# Side-chain swaps in a nanobody against a bacterial CPCC domain protein

A helical proline, flanked by leucines and a nearby glutamate-bearing loop, marked the chosen site on the target, a bacterial cysteine-rich CPCC domain-containing protein.

Target sequence: MKKIALNEYCPCCGYNSFDPEKRLELEICQICYWEDDPLQFNDPKLEYSCNLVSLEQAQKNFDEIGVSFHDMKMYCRKITKEDKRNPAW

Starting nanobody (VHH): DVQLVESGGGLVQPGGSLRLSCAASGFTDSINSMGWFRQAPGKEREFIGGIKVRTGTTYYAVSVKGRFTISRDNSKNTLYLQMNSLRPEDTAVYYCAALVVLNDEVAELEMYWGQGTLVTVSS

Backbone model:
């Protein structure tokens, strides 16, 4: 059993791209293109679900190249001053 | 606890079809998502596809998209996997899984697994 907050912050990039009421409903983060897959959220090492890479790998990719998976860079929205990052990130 | 029991596995020729079932029982009201995984001998467990229980939205791994279909009978808490155009590389033990979420504000997440059902695709 895992206790995890379901908040507005994308688990891949930490920005407030999700509606807390729609978490784990397969919404796509517009900043990093991570799809909010409940199985990959539950198991951060799970590959080849809605996202081809695991959550752990997607976080590393975002830190390095600004996107959860390299092929998706052209679909991402730029970060603006209106975007908030999880204070605990 | 949630209990999952798979059935419907067996031997089928290439190009054939097979339908797997997964009956869920126990504390099923809090199931958020269900899915199918498979594990071929000597390989890592592979995600096949899943369904969001609340919305019925299905999603599939690329390796099976277009050939496999997931559906669920909410009244019976039963998940199905319809497998068409089967290939020898689909040979594996197929597992049903359910993700339970117990609390909306601080989610308590737990994954439950069935025992698996063997599918063999061979001439």
């Amino acid at each position: 059993m895992k206790k995890i907050a379901l908040n507005e912050y994308c688990p891949c990039c930490g920005y407030n791209s999700f509606d807390p009421e729609k978490r784990l409903e397969l919404e796509i983060c517009q900043i990093c293109y991570w799809e909010d897959d409940p199985l990959q959220f539950n198991d951060p090492k799970l590959e080849y679900s809605c996202n081809l890479v695991s959550l752990e790998q997607a976080q590393k990719n975002f830190d390095e190249i600004g996107v959860s998976f390299h092929d998706m860079k052209m679909y991402c929205r730029k970060i603006t001053k209106e975007d908030k990052r999880n204070p605990a990130w | 606890d949630v209990q999952l029991v798979e059935s419907g596995g067996g031997l089928v020729q290439p190009g054939g079809s097979l339908r797997l079932s997964c009956a869920a029982s126990g504390f099923t009201d809090s199931i958020n998502s269900m899915g199918w995984f498979r594990q071929a001998p000597g390989k890592e467990r592979e995600f096949i596809g899943g369904i969001k229980v609340r919305t019925g939205t299905t999603y599939y791994a690329v390796s099976v998209k277009g050939r496999f279909t997931i559906s669920r009978d909410n009244s019976k808490n039963t998940l199905y996997l319809q497998m068409n155009s089967l290939r020898p590389e689909d040979t594996a033990v197929y597992y049903c899984a359910a993700l339970v979420v117990l609390n909306d504000e601080v989610a308590e997440l737990e994954m439950y697994w069935g025992q698996g059902t063997l599918v063999t695709v061979s001439s």

All structures and effects were computed rather than measured, with each effect reflecting how a structure predictor rated the interface. Numbering ran sequentially along each chain and followed no antibody scheme.

In the starting design, the nanobody's CDR2 met target Glu25, Leu26 and Cys50, while framework Phe37 and Phe47 covered target Leu39 and the loop around Leu46. CDR3 lay against the target's Pro38 to Asn42 helix and formed backbone hydrogen bonds with its N-terminal segment. Every swap was made in the nanobody, and each variant was compared with its template, the best design up to that point.

## 1. Positions 59 and 109

Swapping tyrosine 59 to glutamate and leucine 109 to tyrosine was predicted to be harmless but brought no gain, so the template stayed. The nanobody adopted a different pose. Glu59 in CDR2 left target Leu26 and Cys50 and hydrogen-bonded to His70, while Tyr109 in CDR3 took over the vacated patch and bonded to target Asp37. The tie therefore said little about either swap in the original pose.

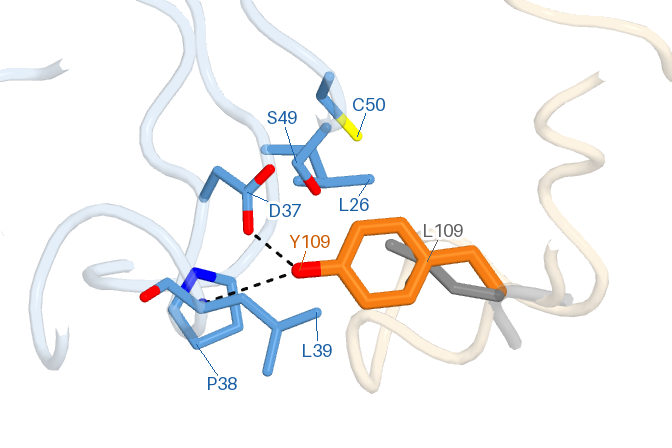
Leucine 109 (gray) to tyrosine (orange) near target Leu26, Asp37 and Cys50 (blue), with the old binder laid onto the new pose. These views use one predicted model apiece and draw its polar contacts as dashes; the text follows the consensus of the predictions, so the two can differ.

## 2. Positions 33 and 109

With serine 33 to phenylalanine and leucine 109 to methionine, the variant scored far below the template. It could not be placed reliably. Ser33 in CDR1 had grazed target Pro38, and Leu109 had rested on target Ile4, Phe41 and Asn42, so crowding at the first site or a poorer fit at the second was plausible.

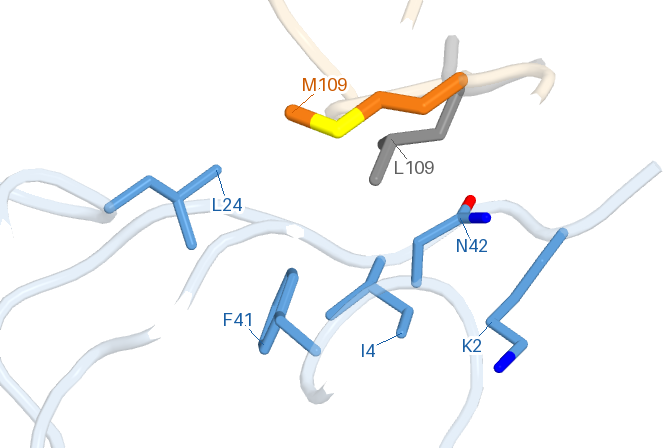
Leucine 109 to methionine, with target Ile4, Phe41 and Asn42.

## 3. Positions 52 and 106

Changing lysine 52 to glutamate and valine 106 to tyrosine made binding much less likely, by the model. No dependable pose emerged. Lys52 in CDR2 had formed a salt bridge with target Glu25, which a glutamate would be expected to repel, although added bulk at 106, beside target Lys3, may also have mattered.

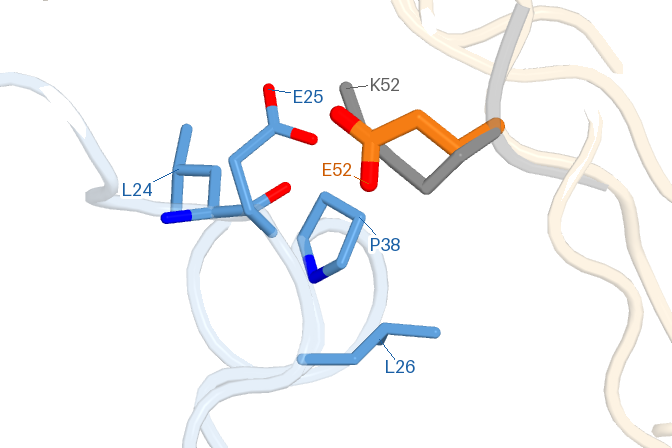
Lysine 52 to glutamate near target Glu25, with the variant laid onto the template's pose.

## 4. Positions 33 and 55

Serine 33 to valine plus threonine 55 to tyrosine was predicted to be harmful. The original residues had only brushed target Pro38 and Glu25, respectively, and the variant's placement was uncertain, so the contacts neither explained the loss nor implicated one swap.

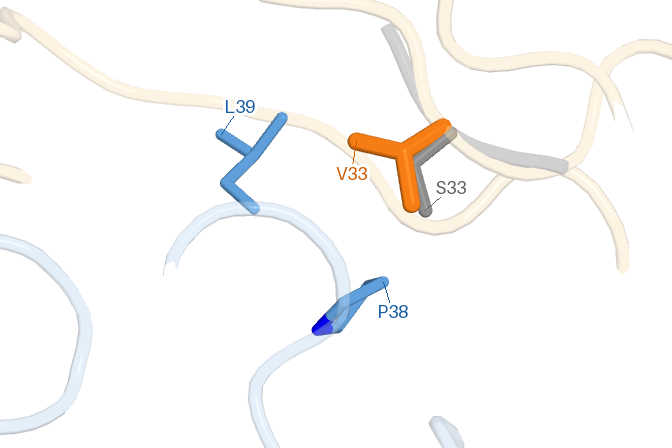
Serine 33 to valine, with target Pro38 and Leu39.

## 5. Positions 52 and 105

The variant carrying lysine 52 to leucine and glutamate 105 to aspartate scored above the template and replaced it. Leu52 gave up the salt bridge but still touched target Glu25 and also packed against Leu26 and Pro38. Residue 105 remained at the fringe of target Ala5 and Leu6. This suggested that nonpolar packing at 52 outweighed charge pairing, though the swaps were not separated.

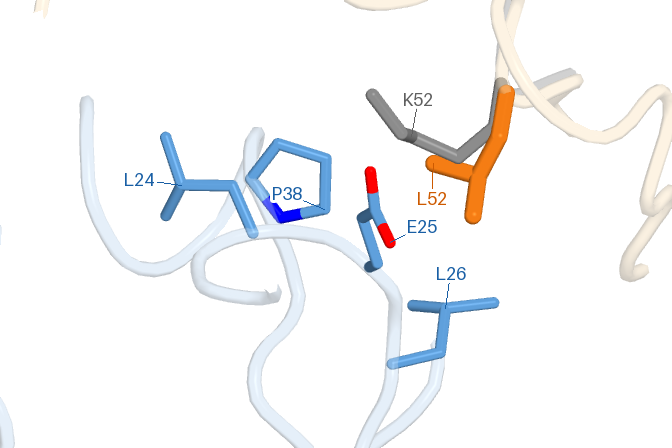
Lysine 52 to leucine, with target Glu25, Leu26 and Pro38.

## 6. Positions 32 and 109

Asparagine 32 to glycine and leucine 109 to phenylalanine were together predicted to be very harmful. The model found no convincing pose. Asn32 had lightly touched target Leu24 and Pro38, while Leu109 had met target Phe41 and the Lys2 backbone. Glycine may have loosened CDR1, or the rigid ring may have fitted poorly.

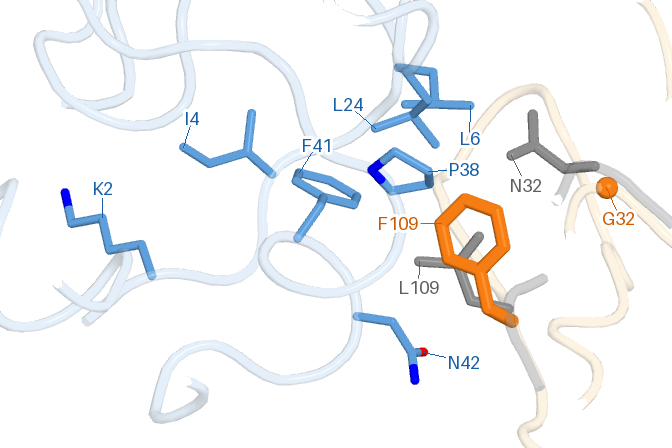
Leucine 109 to phenylalanine and asparagine 32 to glycine, with target Leu24, Pro38 and Phe41.

## 7. Positions 54 and 108

Swapping arginine 54 to tyrosine and glutamate 108 to aspartate left the variant far below the template. Its pose was unresolved. The old side chains had made salt bridges with target Glu25 and Lys3, respectively. Tyrosine lacked the charge for the first, and aspartate may have lacked the reach for the second.

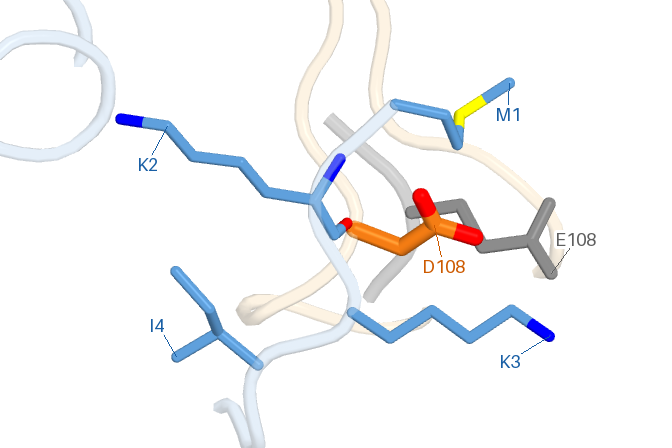
Glutamate 108 to aspartate near target Met1 and Lys3, overlaid on the template's pose.

## 8. Positions 52 and 107

With leucine 52 to lysine and alanine 107 to glycine, the nanobody was less likely to bind, by the model. Lys52 regained its salt bridge with target Glu25 and bonded to the Leu24 backbone. Gly107 kept its backbone bond to target Ile4 but, without a methyl group, no longer packed against Leu6. Elsewhere, CDR3 gained a backbone bond to target Leu6 and lost that to Lys2.

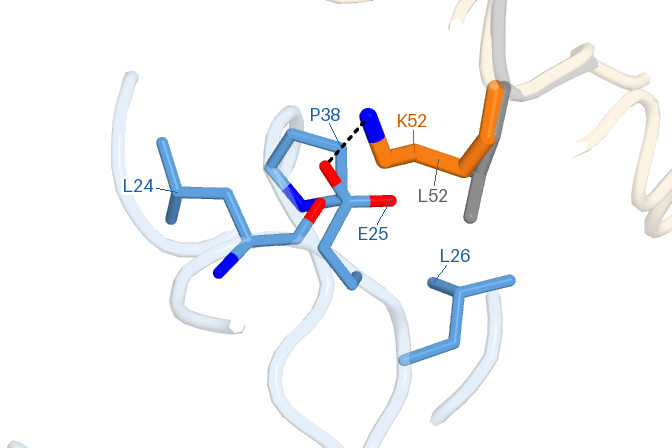
Leucine 52 to lysine, with target Leu24, Glu25 and Pro38.

## 9. Positions 52 and 102

Leucine 52 to methionine, paired with leucine 102 to phenylalanine, scored below the template. Met52 still reached target Glu25, Leu26 and Pro38, and Phe102 lost only a marginal touch on target Met1. The contacts offered no clear explanation.

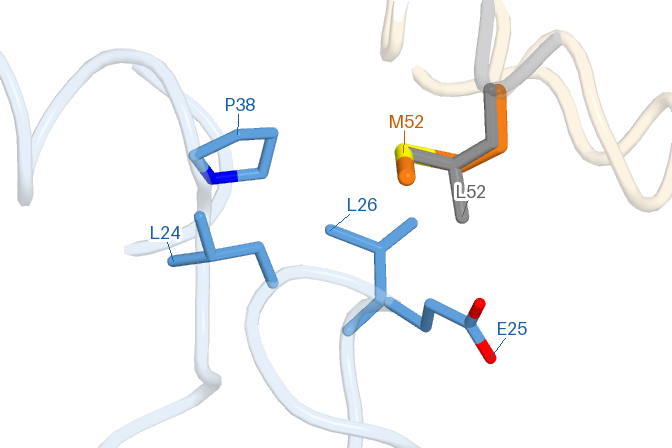
Leucine 52 to methionine, with target Glu25, Leu26 and Pro38.

## 10. Positions 52 and 107

Combining leucine 52 to lysine with alanine 107 to leucine was predicted to be strongly harmful. No reliable complex formed in the model. This variant differed from variant 8 only at 107, so leucine suited that position less than glycine did alongside Lys52. Its branched side chain may have disturbed the close backbone pairing with target Ile4.

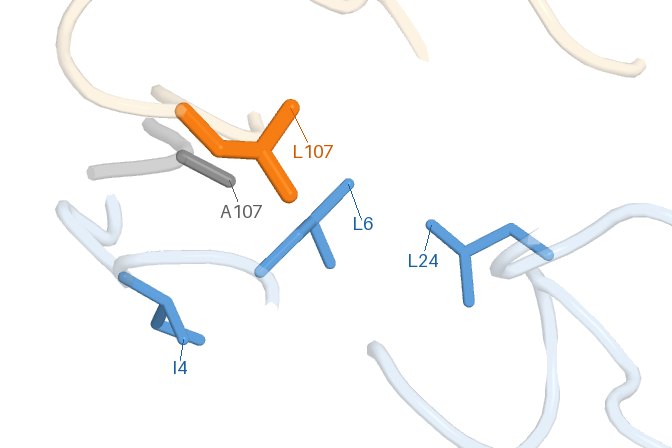
Alanine 107 to leucine, with target Ile4, Leu6 and Leu24.

## 11. Positions 52 and 104

The variant with leucine 52 to isoleucine and aspartate 104 to arginine scored far above the template, and both swaps were carried forward. Ile52 kept the packing against target Glu25, Leu26 and Pro38. Whereas Asp104 had hardly reached target Leu6, Arg104 lay against it, paired with its backbone and also hydrogen-bonded to the backbone of target Pro20.

Nanobody Asn32 and Leu109 newly engaged target Leu24, and Ala107 reached target Phe41, although Glu108 released target Met1 and Lys3. Arginine's reach and isoleucine's more constrained shape could each have helped seat the loops.

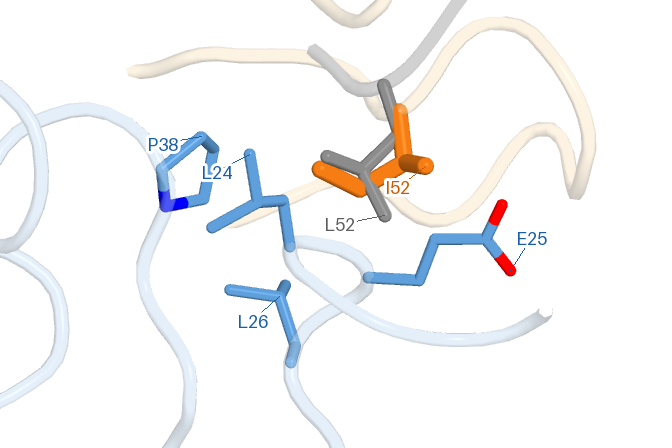
Leucine 52 to isoleucine, with target Glu25, Leu26 and Pro38.

## 12. Positions 59 and 105

Tyrosine 59 to methionine with aspartate 105 to isoleucine lowered the modelled likelihood of binding. Met59 still met target Leu26 and Cys50, but without a broad ring, and Ile105 lost the backbone bond that aspartate had made to target Ala5. Either change could have outweighed new CDR3 packing on target Ala5 and Leu6.

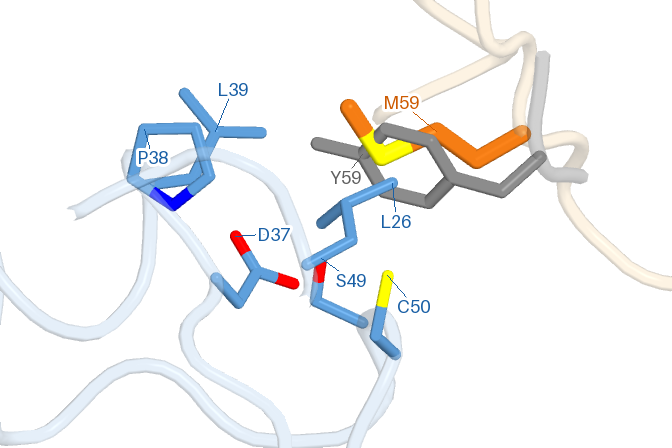
Tyrosine 59 to methionine, with target Leu26, Asp37 and Cys50.

## 13. Positions 106 and 107

The neighbouring swaps valine 106 to leucine and alanine 107 to phenylalanine were predicted to be harmful. Residue 106 stayed peripheral. Phe107 spread over target Lys3 through Leu6 and Phe41 but lost the backbone bond to Ile4, suggesting that extra side-chain contact could not replace main-chain pairing.

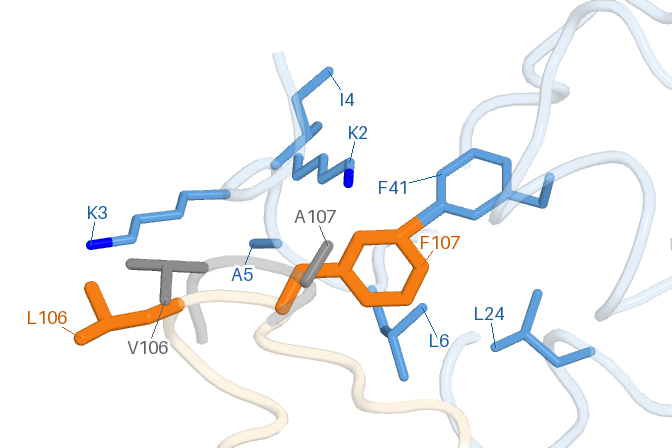
Alanine 107 to phenylalanine and valine 106 to leucine, with target Lys3, Ile4, Leu6 and Phe41.

## 14. Positions 33 and 59

After serine 33 to glycine and tyrosine 59 to isoleucine, the design scored below the template. Gly33 lost a faint contact with target Pro38, and Ile59 retained target Cys50 but not Leu26. Isoleucine was perhaps too short to span that patch.

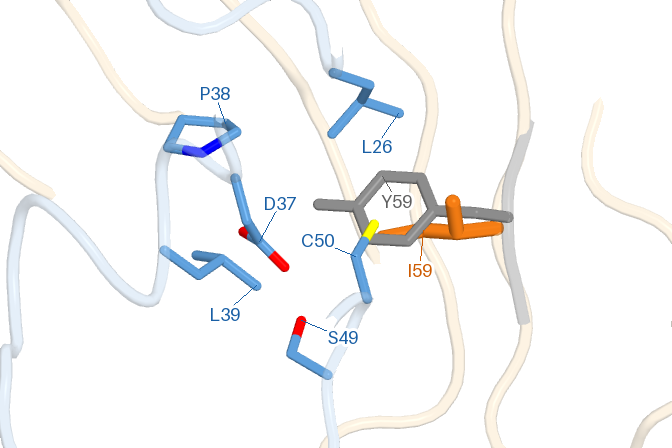
Tyrosine 59 to isoleucine, with target Leu26 and Cys50.

## 15. Positions 52 and 106

Isoleucine 52 to lysine and valine 106 to serine made the nanobody far less likely to bind, by the model. Lys52 again paired with target Glu25, and Ser106 met target Lys3, but Asn32 lost its bond to target Leu24 and Phe37 its packing on target Leu39. As in variant 8, restoring the salt bridge did not offset the other changes.

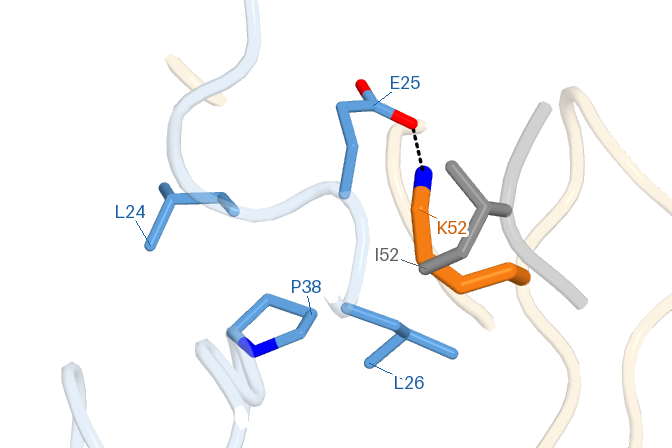
Isoleucine 52 to lysine, with target Leu24, Glu25 and Pro38.

## 16. Positions 33 and 105

Serine 33 to valine with aspartate 105 to glutamate was predicted to be helpful, and this variant became the template. Val33 packed against target Pro38 and Leu39, a nonpolar surface that serine had scarcely reached, while Glu105 lost the backbone bond to target Ala5. Tyr59 gained a hydrogen bond to target Asp37, and Phe37 reached target Leu46. The loss with Val33 in variant 4 may thus have reflected Tyr55 or the earlier template.

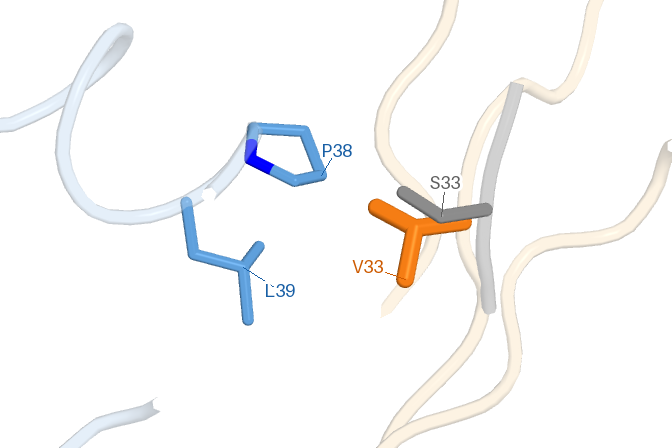
Serine 33 to valine beside target Pro38 and Leu39.

## 17. Positions 55 and 99

A variant bearing threonine 55 to lysine and leucine 99 to threonine scored far below the template. Lys55 added a salt bridge with target Glu27, but Thr99 gave up leucine's packing on target Pro38 and Asn42. Contacts with target Leu24, Leu39 and Leu46 were also lost elsewhere. A small polar residue at 99 probably covered the helix poorly.

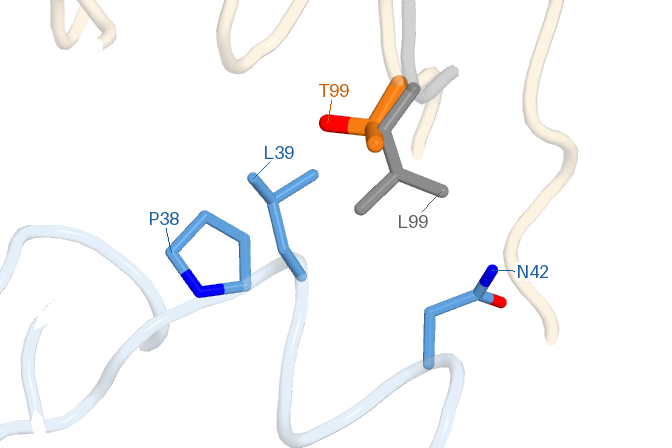
Leucine 99 to threonine, with target Pro38, Leu39 and Asn42.

## 18. Positions 99 and 109

Leucine 99 to proline and leucine 109 to tyrosine were jointly predicted to be highly harmful. The variant had no trustworthy pose. The leucines had together covered target Leu24, Pro38, Phe41 and Asn42. Proline may have distorted the base of CDR3, and tyrosine at 109 had already accompanied a changed pose in variant 1.

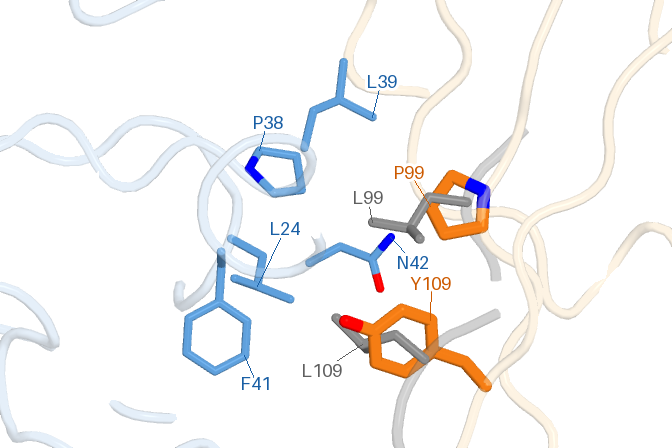
Leucine 109 to tyrosine and leucine 99 to proline near target Pro38, Phe41 and Asn42, overlaid on the template's pose.

## 19. Positions 52 and 105

With isoleucine 52 to methionine and glutamate 105 to leucine, the variant scored below the template. Met52 kept the same target partners, and Leu105 only skimmed target Ala5, so the contacts left the decline unexplained. A cost from methionine's flexibility would fit both this result and variant 9.

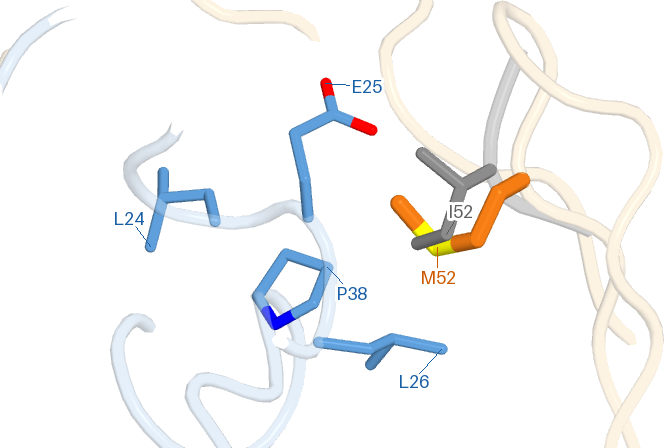
Isoleucine 52 to methionine, with target Glu25, Leu26 and Pro38.

## The resulting design and the target's preferences

Variant 16 was the best overall and scored far above the start. Its net swaps were serine 33 to valine, lysine 52 to isoleucine and aspartate 104 to arginine, since position 105 had returned to glutamate.

Final sequence: DVQLVESGGGLVQPGGSLRLSCAASGFTDSINVMGWFRQAPGKEREFIGGIIVRTGTTYYAVSVKGRFTISRDNSKNTLYLQMNSLRPEDTAVYYCAALVVLNREVAELEMYWGQGTLVTVSS

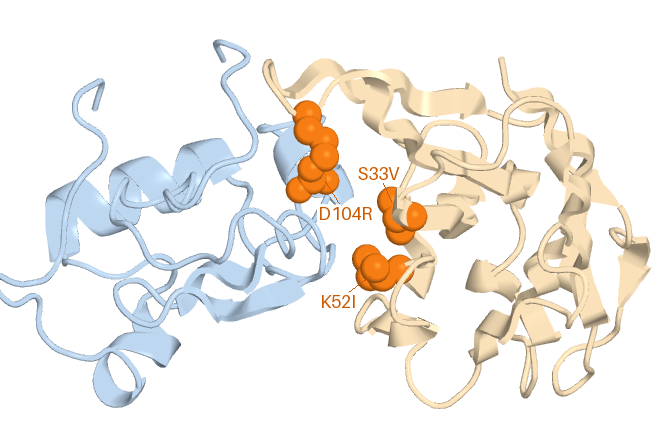
The final complex, with the target in pale blue, the nanobody in pale orange and side chains differing from the start as orange spheres.

Because swaps came in pairs, preferences at single positions were mostly inferred. The predictions favored branched aliphatic side chains around the target helix: Val33, Ile52 and Leu99 against target Pro38, and Leu109 against target Leu24, Phe41 and Asn42. Nanobody Phe37, Phe47 and Met111 covered target Leu39 but were never varied.

Around this core, the predictions favored Tyr59 spanning target Leu26 and Cys50 while bonding to Asp37, Arg54 pairing with target Glu25, and Asn32 bonding to the target's Leu24 backbone. In CDR3, a long Arg104 and a small Ala107 suited backbone pairing with target Leu6 and Ile4.

The predictions argued against charge or methionine at 52, bulk at 107, and replacement of Tyr59, Leu99 or Leu109. An added salt bridge did not compensate when nonpolar packing and backbone hydrogen bonds were lost.